Engineer: The target is carboxymuconolactone decarboxylase from Actinomycetes, with this sequence: MSLTEQGSSAQGSSAQGSSAQGGSAQGSSARRLAGEEVVREMLGADFLHRSMAGPADGPPGPGADLARLALEQCYGDIWTRPGLDRRSRSLITLGILMAQGRPAELRNHVRGALGNGLTPEEILEATLHSAPYVGLPAAGQAFATATETLKEPGH

The starting design is a 94-residue minibinder: GDEERRELGERLEELADALRRAMGDEEAFAEVAAEALEVLSEAAEELGDERSRELRELLDELREAARSPPLDERTQRYFVTMLRAAARVVLGDR

How does it sit on the target?

Analyst: Every structure and outcome here is computed, not measured. The binder leans mainly on its fourth helix. At one end, its Arg74 lies against the target loop from Pro82 to Asp85 and hydrogen bonds to the backbone, while its Tyr78 rests on target Thr80 and Pro82. Binder Arg77 and Thr81 meet target Arg86, and binder Met82 touches target Ala34 and Thr80.

Farther along, binder Arg84, Ala85, Arg88 and Val89 follow the target's helical stretch from Ala30 to Glu41, with the arginines forming salt bridges to its glutamates. From the binder's third helix, Glu54 hydrogen bonds to the backbone of target Ala30.

Engineer: Each round edits the best binder so far, which we'll call the parent. What happens with Glu61 to Phe?

Analyst: It brings a large predicted loss. Binder Glu61, in the third helix, has no lasting contact with the target, and the variant cannot be placed with confidence. The contacts don't explain this result.

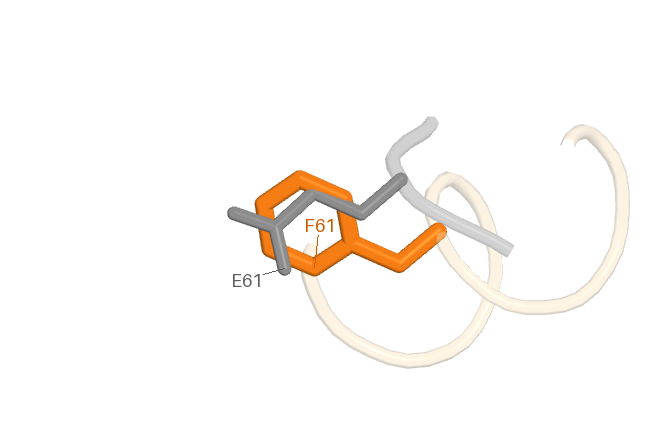
Binder Glu61 to Phe, with no target residue near enough to draw; close-ups show the old side chain in gray, the new one in orange and target residues in blue. Throughout, dashed lines are the polar contacts of just the one model drawn; the text goes by what most predictions agree on, which may be fewer bonds.

Engineer: How about Val89 to Pro?

Analyst: That is predicted to bind worse. Valine rests against target Ala30, whereas the proline variant has no reliable placement. Proline lacks the backbone hydrogen that helices use for bonding, so it may distort the end of the fourth helix.

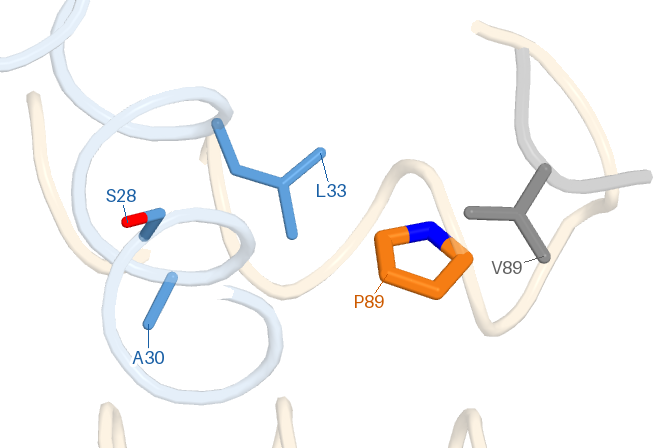
Binder Val89 to Pro, with target Ser28, Ala30 and Leu33.

Engineer: And Glu54 to Gln together with Arg88 to Asn?

Analyst: The pair is predicted to bind far worse. In the parent, binder Glu54 bonds to the target backbone, and binder Arg88 lies on target Leu33 and pairs with target Glu36. Short, neutral asparagine probably cannot do both of arginine's jobs, but the variant's position is uncertain and neither edit can be singled out.

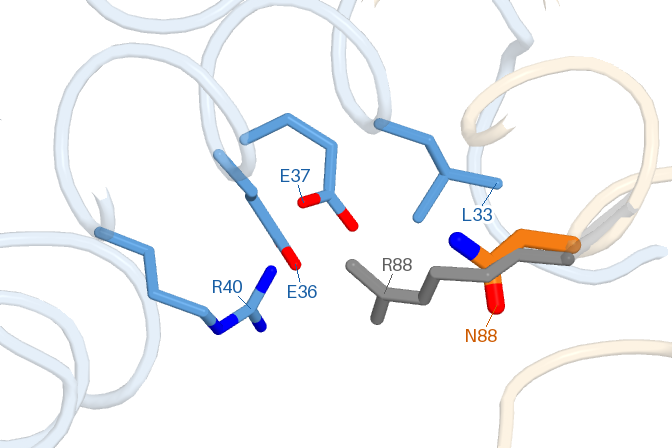
Binder Arg88 to Asn, laid onto the parent's pose, with target Leu33, Glu36, Glu37 and Arg40.

Engineer: What comes of Glu54 to Pro with Arg74 to Gln?

Analyst: A large predicted loss, with no dependable arrangement of the complex. Proline could disturb the third helix where it meets target Ala30, and glutamine may not reach the backbone of target Pro82 and Gly83 as arginine does. Either or both could be responsible.

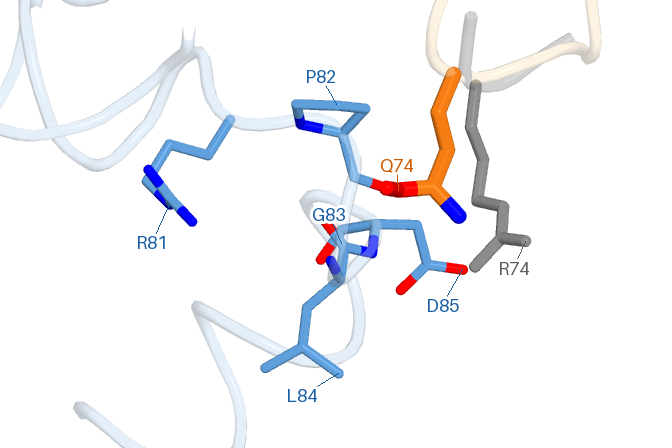
Binder Arg74 to Gln, beside target Arg81 through Asp85.

Engineer: The next round combines Leu58 to Phe and Pro69 to Tyr. How does it fare?

Analyst: It is predicted to bind better. Neither old residue keeps in touch with the target. Now Phe58, in the binder's third helix, lies against target Ala30 and Arg31, and Tyr69, in a binder loop, covers target Pro82 and Gly83. The binder shifts, its Glu61 gains a salt bridge to target Arg31, and its Met82 leaves target Ala34.

The rings plausibly reach surface that the smaller residues miss, and aromatic faces suit proline and exposed backbone. The credit belongs to the pair, and both edits enter the parent.

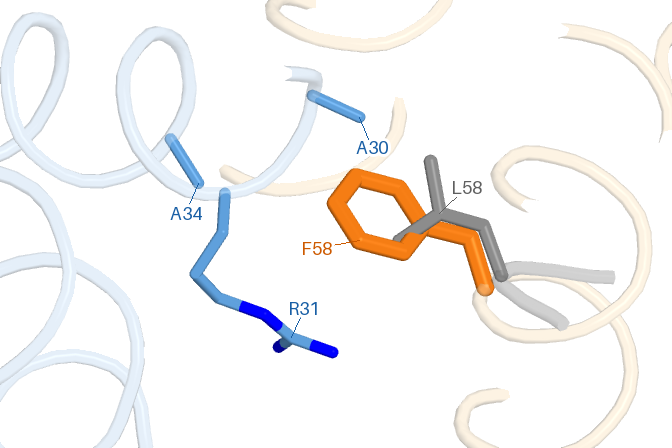
Binder Leu58 to Phe, with target Ala30, Arg31 and Ala34.

Engineer: From that parent, what about Tyr69 to Leu plus Arg88 to Asn?

Analyst: The predicted loss is large. The edits remove the ring over target Pro82 and Gly83, along with an arginine that now pairs with target Glu36 and Glu37. No trustworthy pose emerges. Asn88 has appeared in an earlier losing pair, which casts suspicion on it without isolating it.

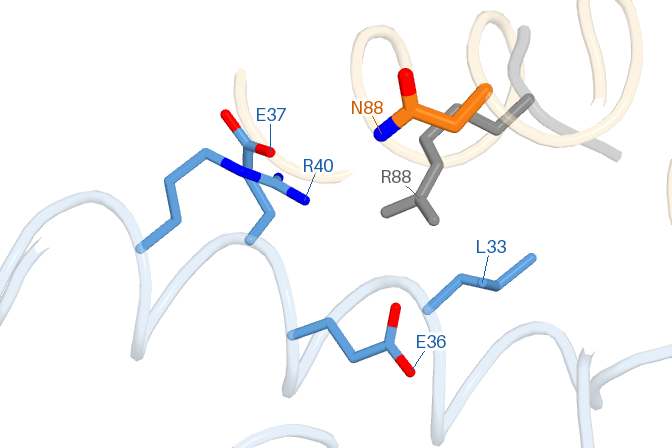
Binder Arg88 to Asn, near target Leu33, Glu36, Glu37 and Arg40.

Engineer: What does Glu61 to Phe do on this parent?

Analyst: Again it is predicted to bind far worse. This time it gives up a salt bridge to target Arg31, and the variant's placement is unresolved. Since the same edit also fares badly without that bridge to lose, the bridge cannot be the whole explanation.

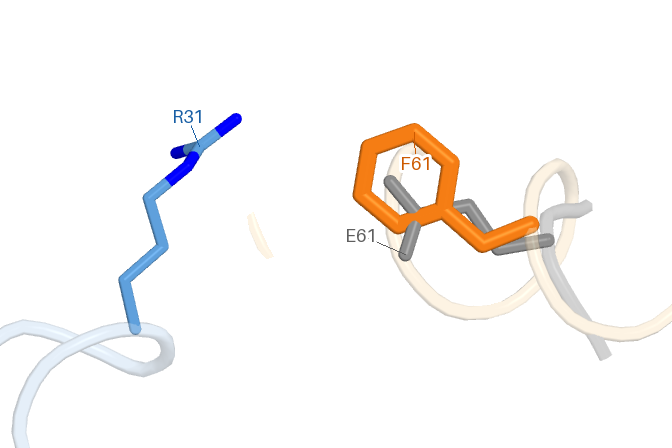
Binder Glu61 to Phe, with target Arg31.

Engineer: And Thr75 to Leu?

Analyst: That gives a predicted gain, and Leu75 is carried forward. Both side chains only graze target Pro82 from the fourth helix. The differences lie elsewhere: binder Thr81 gains a hydrogen bond to target Glu41, and binder Met82 returns to target Ala34. Leucine favors helices more than threonine does, so it may help by steadying this one.

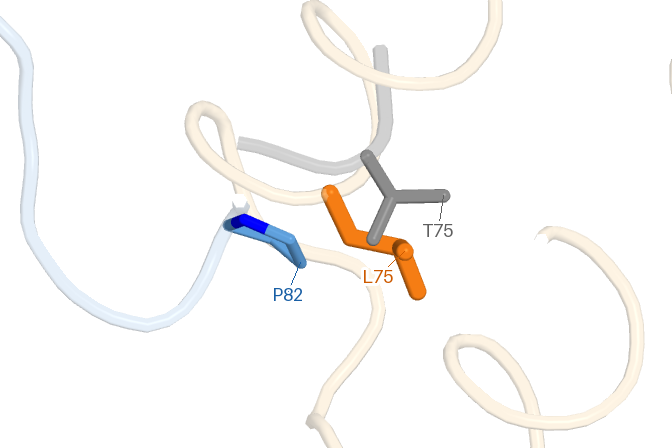
Binder Thr75 to Leu, with target Pro82.

Engineer: How do Glu54 to Gln and Glu61 to Gln do together?

Analyst: They are predicted to bind worse. Binder residue 54 trades its hold on target Ala30 for backbone hydrogen bonds to target Ala25, Gln26 and Ser28. Binder residue 61 loses its bridge to target Arg31 and just brushes Ala30.

The binder moves, picking up contacts through its Glu57 and Thr81, but its Phe58, Met82 and Ala85 part from target Arg31, Thr80 and Ala34, respectively. Bonds to a probably flexible loop may be a poor exchange for that packing.

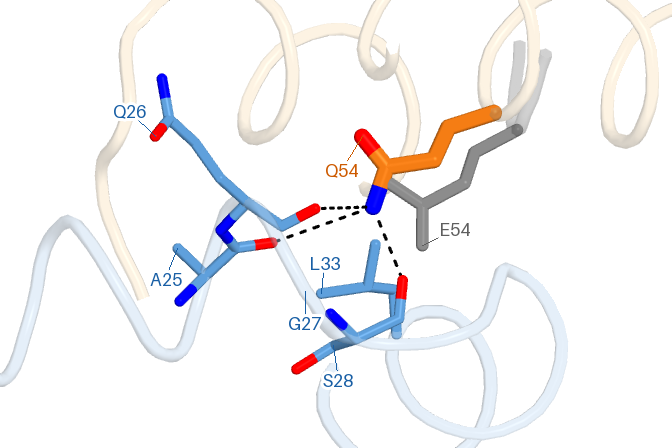
Binder Glu54 to Gln, with the parent laid onto the new pose, near target Ala25 through Ser28 and Leu33.

Engineer: What about Arg77 to Asn with Arg84 to Thr?

Analyst: That round shows a large predicted loss. Binder Arg77 lies against target Arg86 despite their like charges, and Asn77 loses that contact. Binder Thr84 still touches target Glu37, as the arginine does. Arginines can stack, so the lost contact may be useful, and both new residues are weaker helix formers. The two effects can't be separated here.

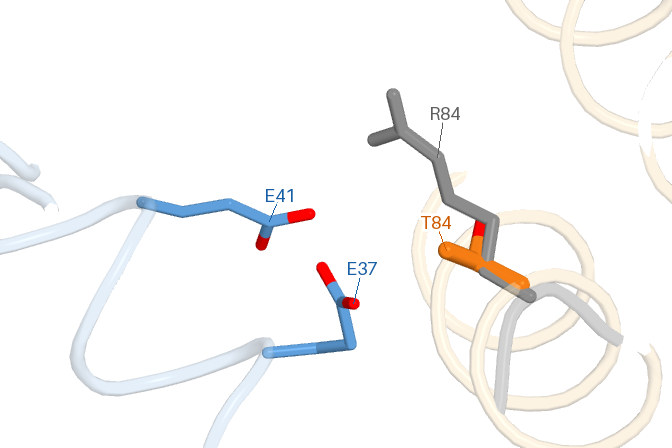
Binder Arg84 to Thr, with target Glu37 and Glu41.

Engineer: And Glu61 to Phe alongside Arg74 to Lys?

Analyst: This variant is predicted to bind much worse. Binder Phe61 lies on target Ala30 and Arg31 in place of the salt bridge. Binder Lys74 stays along the target loop but lacks arginine's hydrogen bond to target Gly83. In the shifted pose, binder Arg84 gains a bridge to target Glu37, and binder Glu54 loses its packing against target Ala30. Phe61 does badly by itself, so the cost of the lysine is unknown.

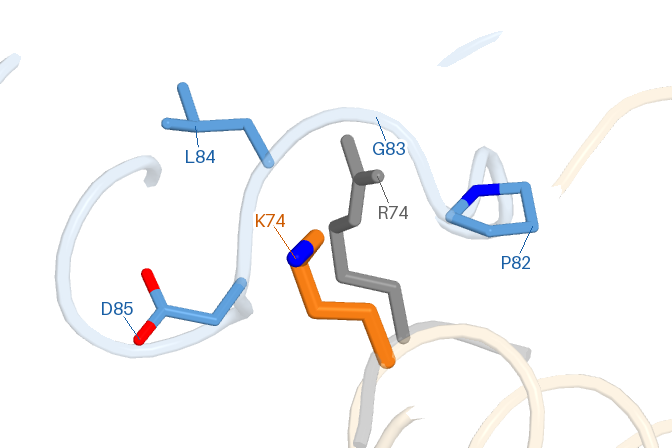
Binder Arg74 to Lys, with the parent laid onto the new pose, beside target Pro82 through Asp85.

Engineer: What does Tyr78 to Phe give?

Analyst: A large predicted loss. The tyrosine sits on target Thr80 and Pro82, and without its hydroxyl the binder finds no convincing position. That suggests a polar role for the hydroxyl, though the contacts show no specific hydrogen bond for it.

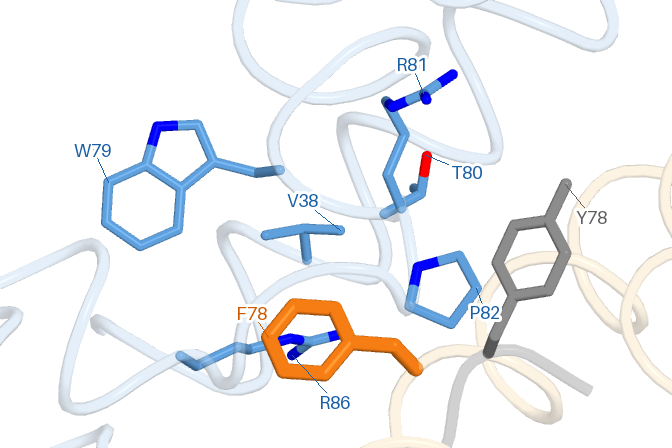
Binder Tyr78 to Phe, laid onto the parent's pose, with target Val38, Trp79 through Pro82, and Arg86.

Engineer: How about Arg88 to Phe?

Analyst: It is predicted to bind far worse. The ring keeps the contact with target Leu33 but cannot form salt bridges to target Glu36 and Glu37. As the binder shifts, its Thr81 and Ala85 gain packing on target Ala34 and Ala30, but its Arg77 leaves target Arg86, and its Thr81 loses hydrogen bonds to target Glu41 and Arg86. A long, positive side chain seems to matter here, even with target Arg40 nearby.

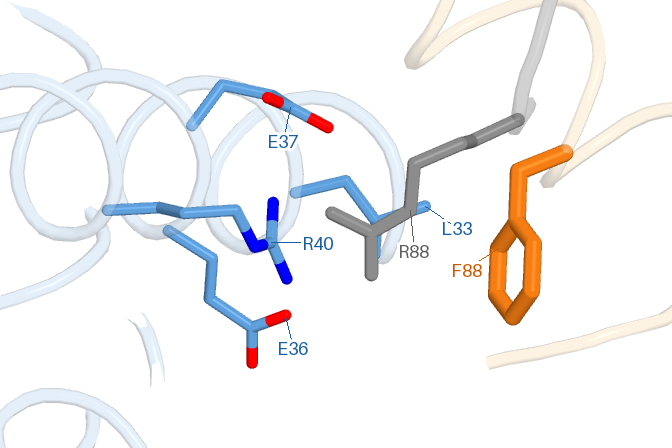
Binder Arg88 to Phe, with target Leu33, Glu36, Glu37 and Arg40.

Engineer: And Phe58 to Arg?

Analyst: The result is a large predicted loss. The parent's ring rests on target Ala30 and Arg31, while the variant cannot be positioned reliably. A likely reason is that the edit removes a flat, nonpolar surface and brings a positive charge toward the target's arginine.

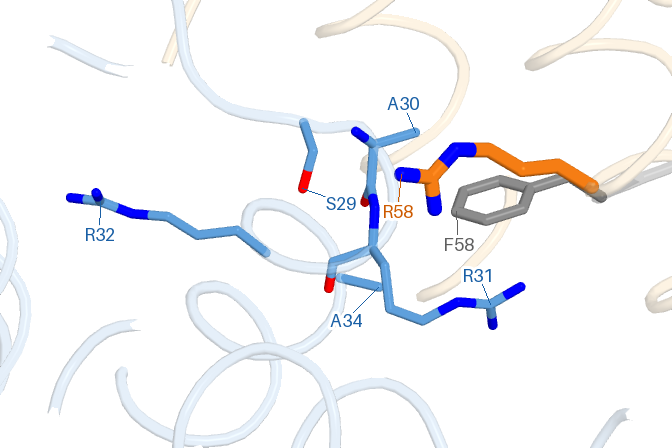
Binder Phe58 to Arg, laid onto the parent's pose, with target Ser29 through Arg32 and Ala34.

Engineer: What happens with Arg53 to Thr and Asp93 to His?

Analyst: Together they bring a predicted loss. Binder position 53, in the third helix, has no stable target contact either way, and His93, in a binder loop, gains only a glancing one with target Leu33. Binder Thr81 loses its bond to target Glu41, and binder Met82 comes off target Ala34. The effect looks indirect, and its source is unclear.

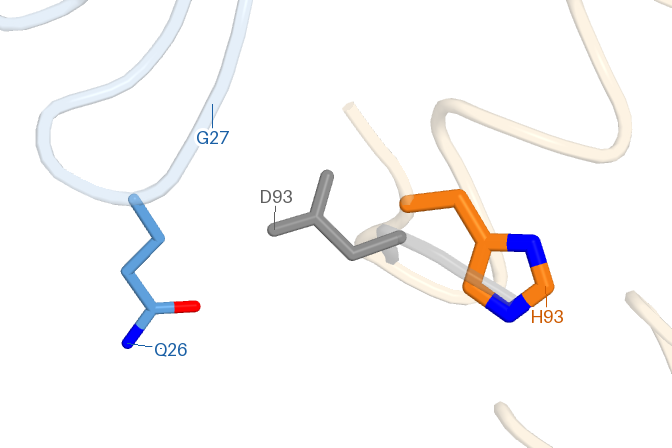
Binder Asp93 to His, with target Gln26 and Gly27.

Engineer: How does Arg51 to His fare?

Analyst: Predicted binding is essentially unchanged, so the parent keeps Arg51. That third-helix arginine has no persistent contact, and histidine merely skims target Ser24 and Ser28, which apparently adds little.

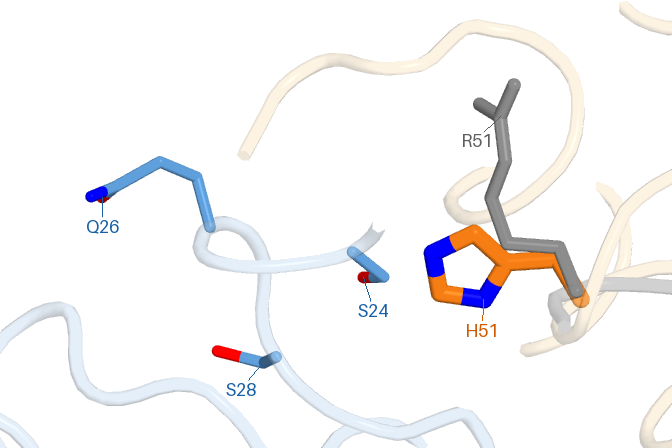
Binder Arg51 to His, with target Ser24, Gln26 and Ser28.

Engineer: What about Arg84 to Lys?

Analyst: It is predicted to bind better, and Lys84 joins the parent. Both side chains lie against target Glu37 and offer a positive charge to an acidic patch. The contacts don't reveal why lysine is preferred.

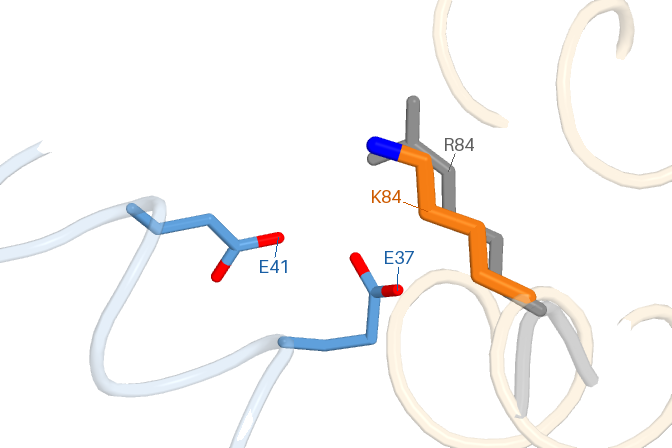
Binder Arg84 to Lys, with target Glu37 and Glu41.

Engineer: And Arg51 to Val with Tyr69 to Met?

Analyst: That pair gives a large predicted loss. In this parent, binder Arg51 touches target Gln26, and binder Tyr69 covers target Pro82 and Gly83. The variant has no well-defined pose. Methionine may be a poor substitute for the ring, as leucine may be, but each comes with a second edit, so tyrosine's share stays uncertain.

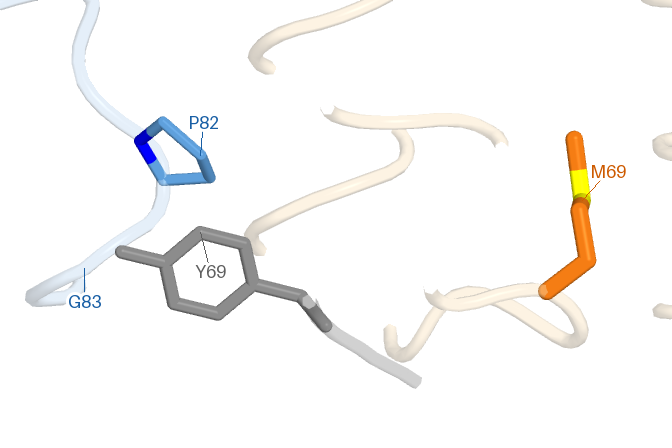
Binder Tyr69 to Met, laid onto the parent's pose, with target Pro82 and Gly83.

Engineer: Which design comes out best overall?

Analyst: The one carrying Leu58 to Phe, Pro69 to Tyr, Thr75 to Leu and Arg84 to Lys. It is predicted to bind far better than the start, and its interface is modelled with confidence.

Its sequence is: GDEERRELGERLEELADALRRAMGDEEAFAEVAAEALEVLSEAAEELGDERSRELREFLDELREAARSYPLDERLQRYFVTMLKAAARVVLGDR

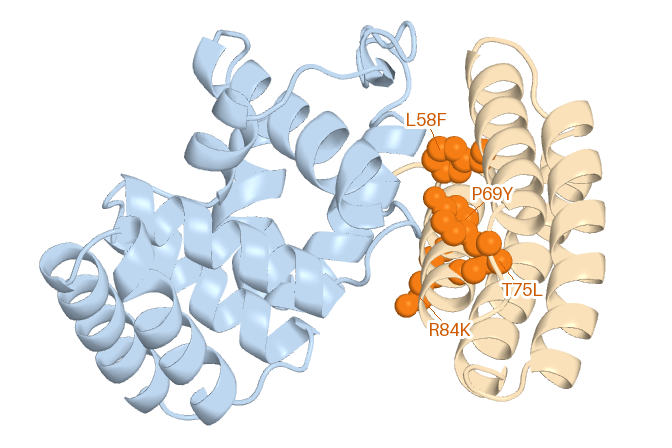
The whole final complex, with the target in pale blue, the binder in pale orange and side chains that differ from the start as orange spheres.

Engineer: So what does this target want from a binder?

Analyst: The predictions favor a helix that spans the target's Pro82 loop and its helical stretch from Ala30 to Glu41, with support at both ends. At the loop, they favor tyrosine at binder position 78, hydroxyl included. Binder Tyr69 and Arg74 cover the same loop, and binder Arg77 meets target Arg86, although the evidence for these comes only from paired edits. Leucine is preferred to threonine at binder position 75.

Facing target Glu36 and Glu37, they favor long, positive side chains on the binder: arginine at 88 and lysine at 84. Around target Ala30 and Arg31, they favor binder Phe58 flanked by glutamates, with Glu54 bonding to the backbone and Glu57 and Glu61 pairing with the arginine. Binder Thr81, Met82, Ala85 and Val89 fill out the face, and binder Arg20 bridges to target Glu41, though among those only Val89 is tested by an edit.

The predictions argue against phenylalanine at binder positions 61, 78 or 88, arginine at 58, proline in the contacting helices, and neutralizing Glu54 and Glu61 together. Added rings are favored where they reach uncovered target surface, and disfavored where they displace the charged residues at 61 and 88.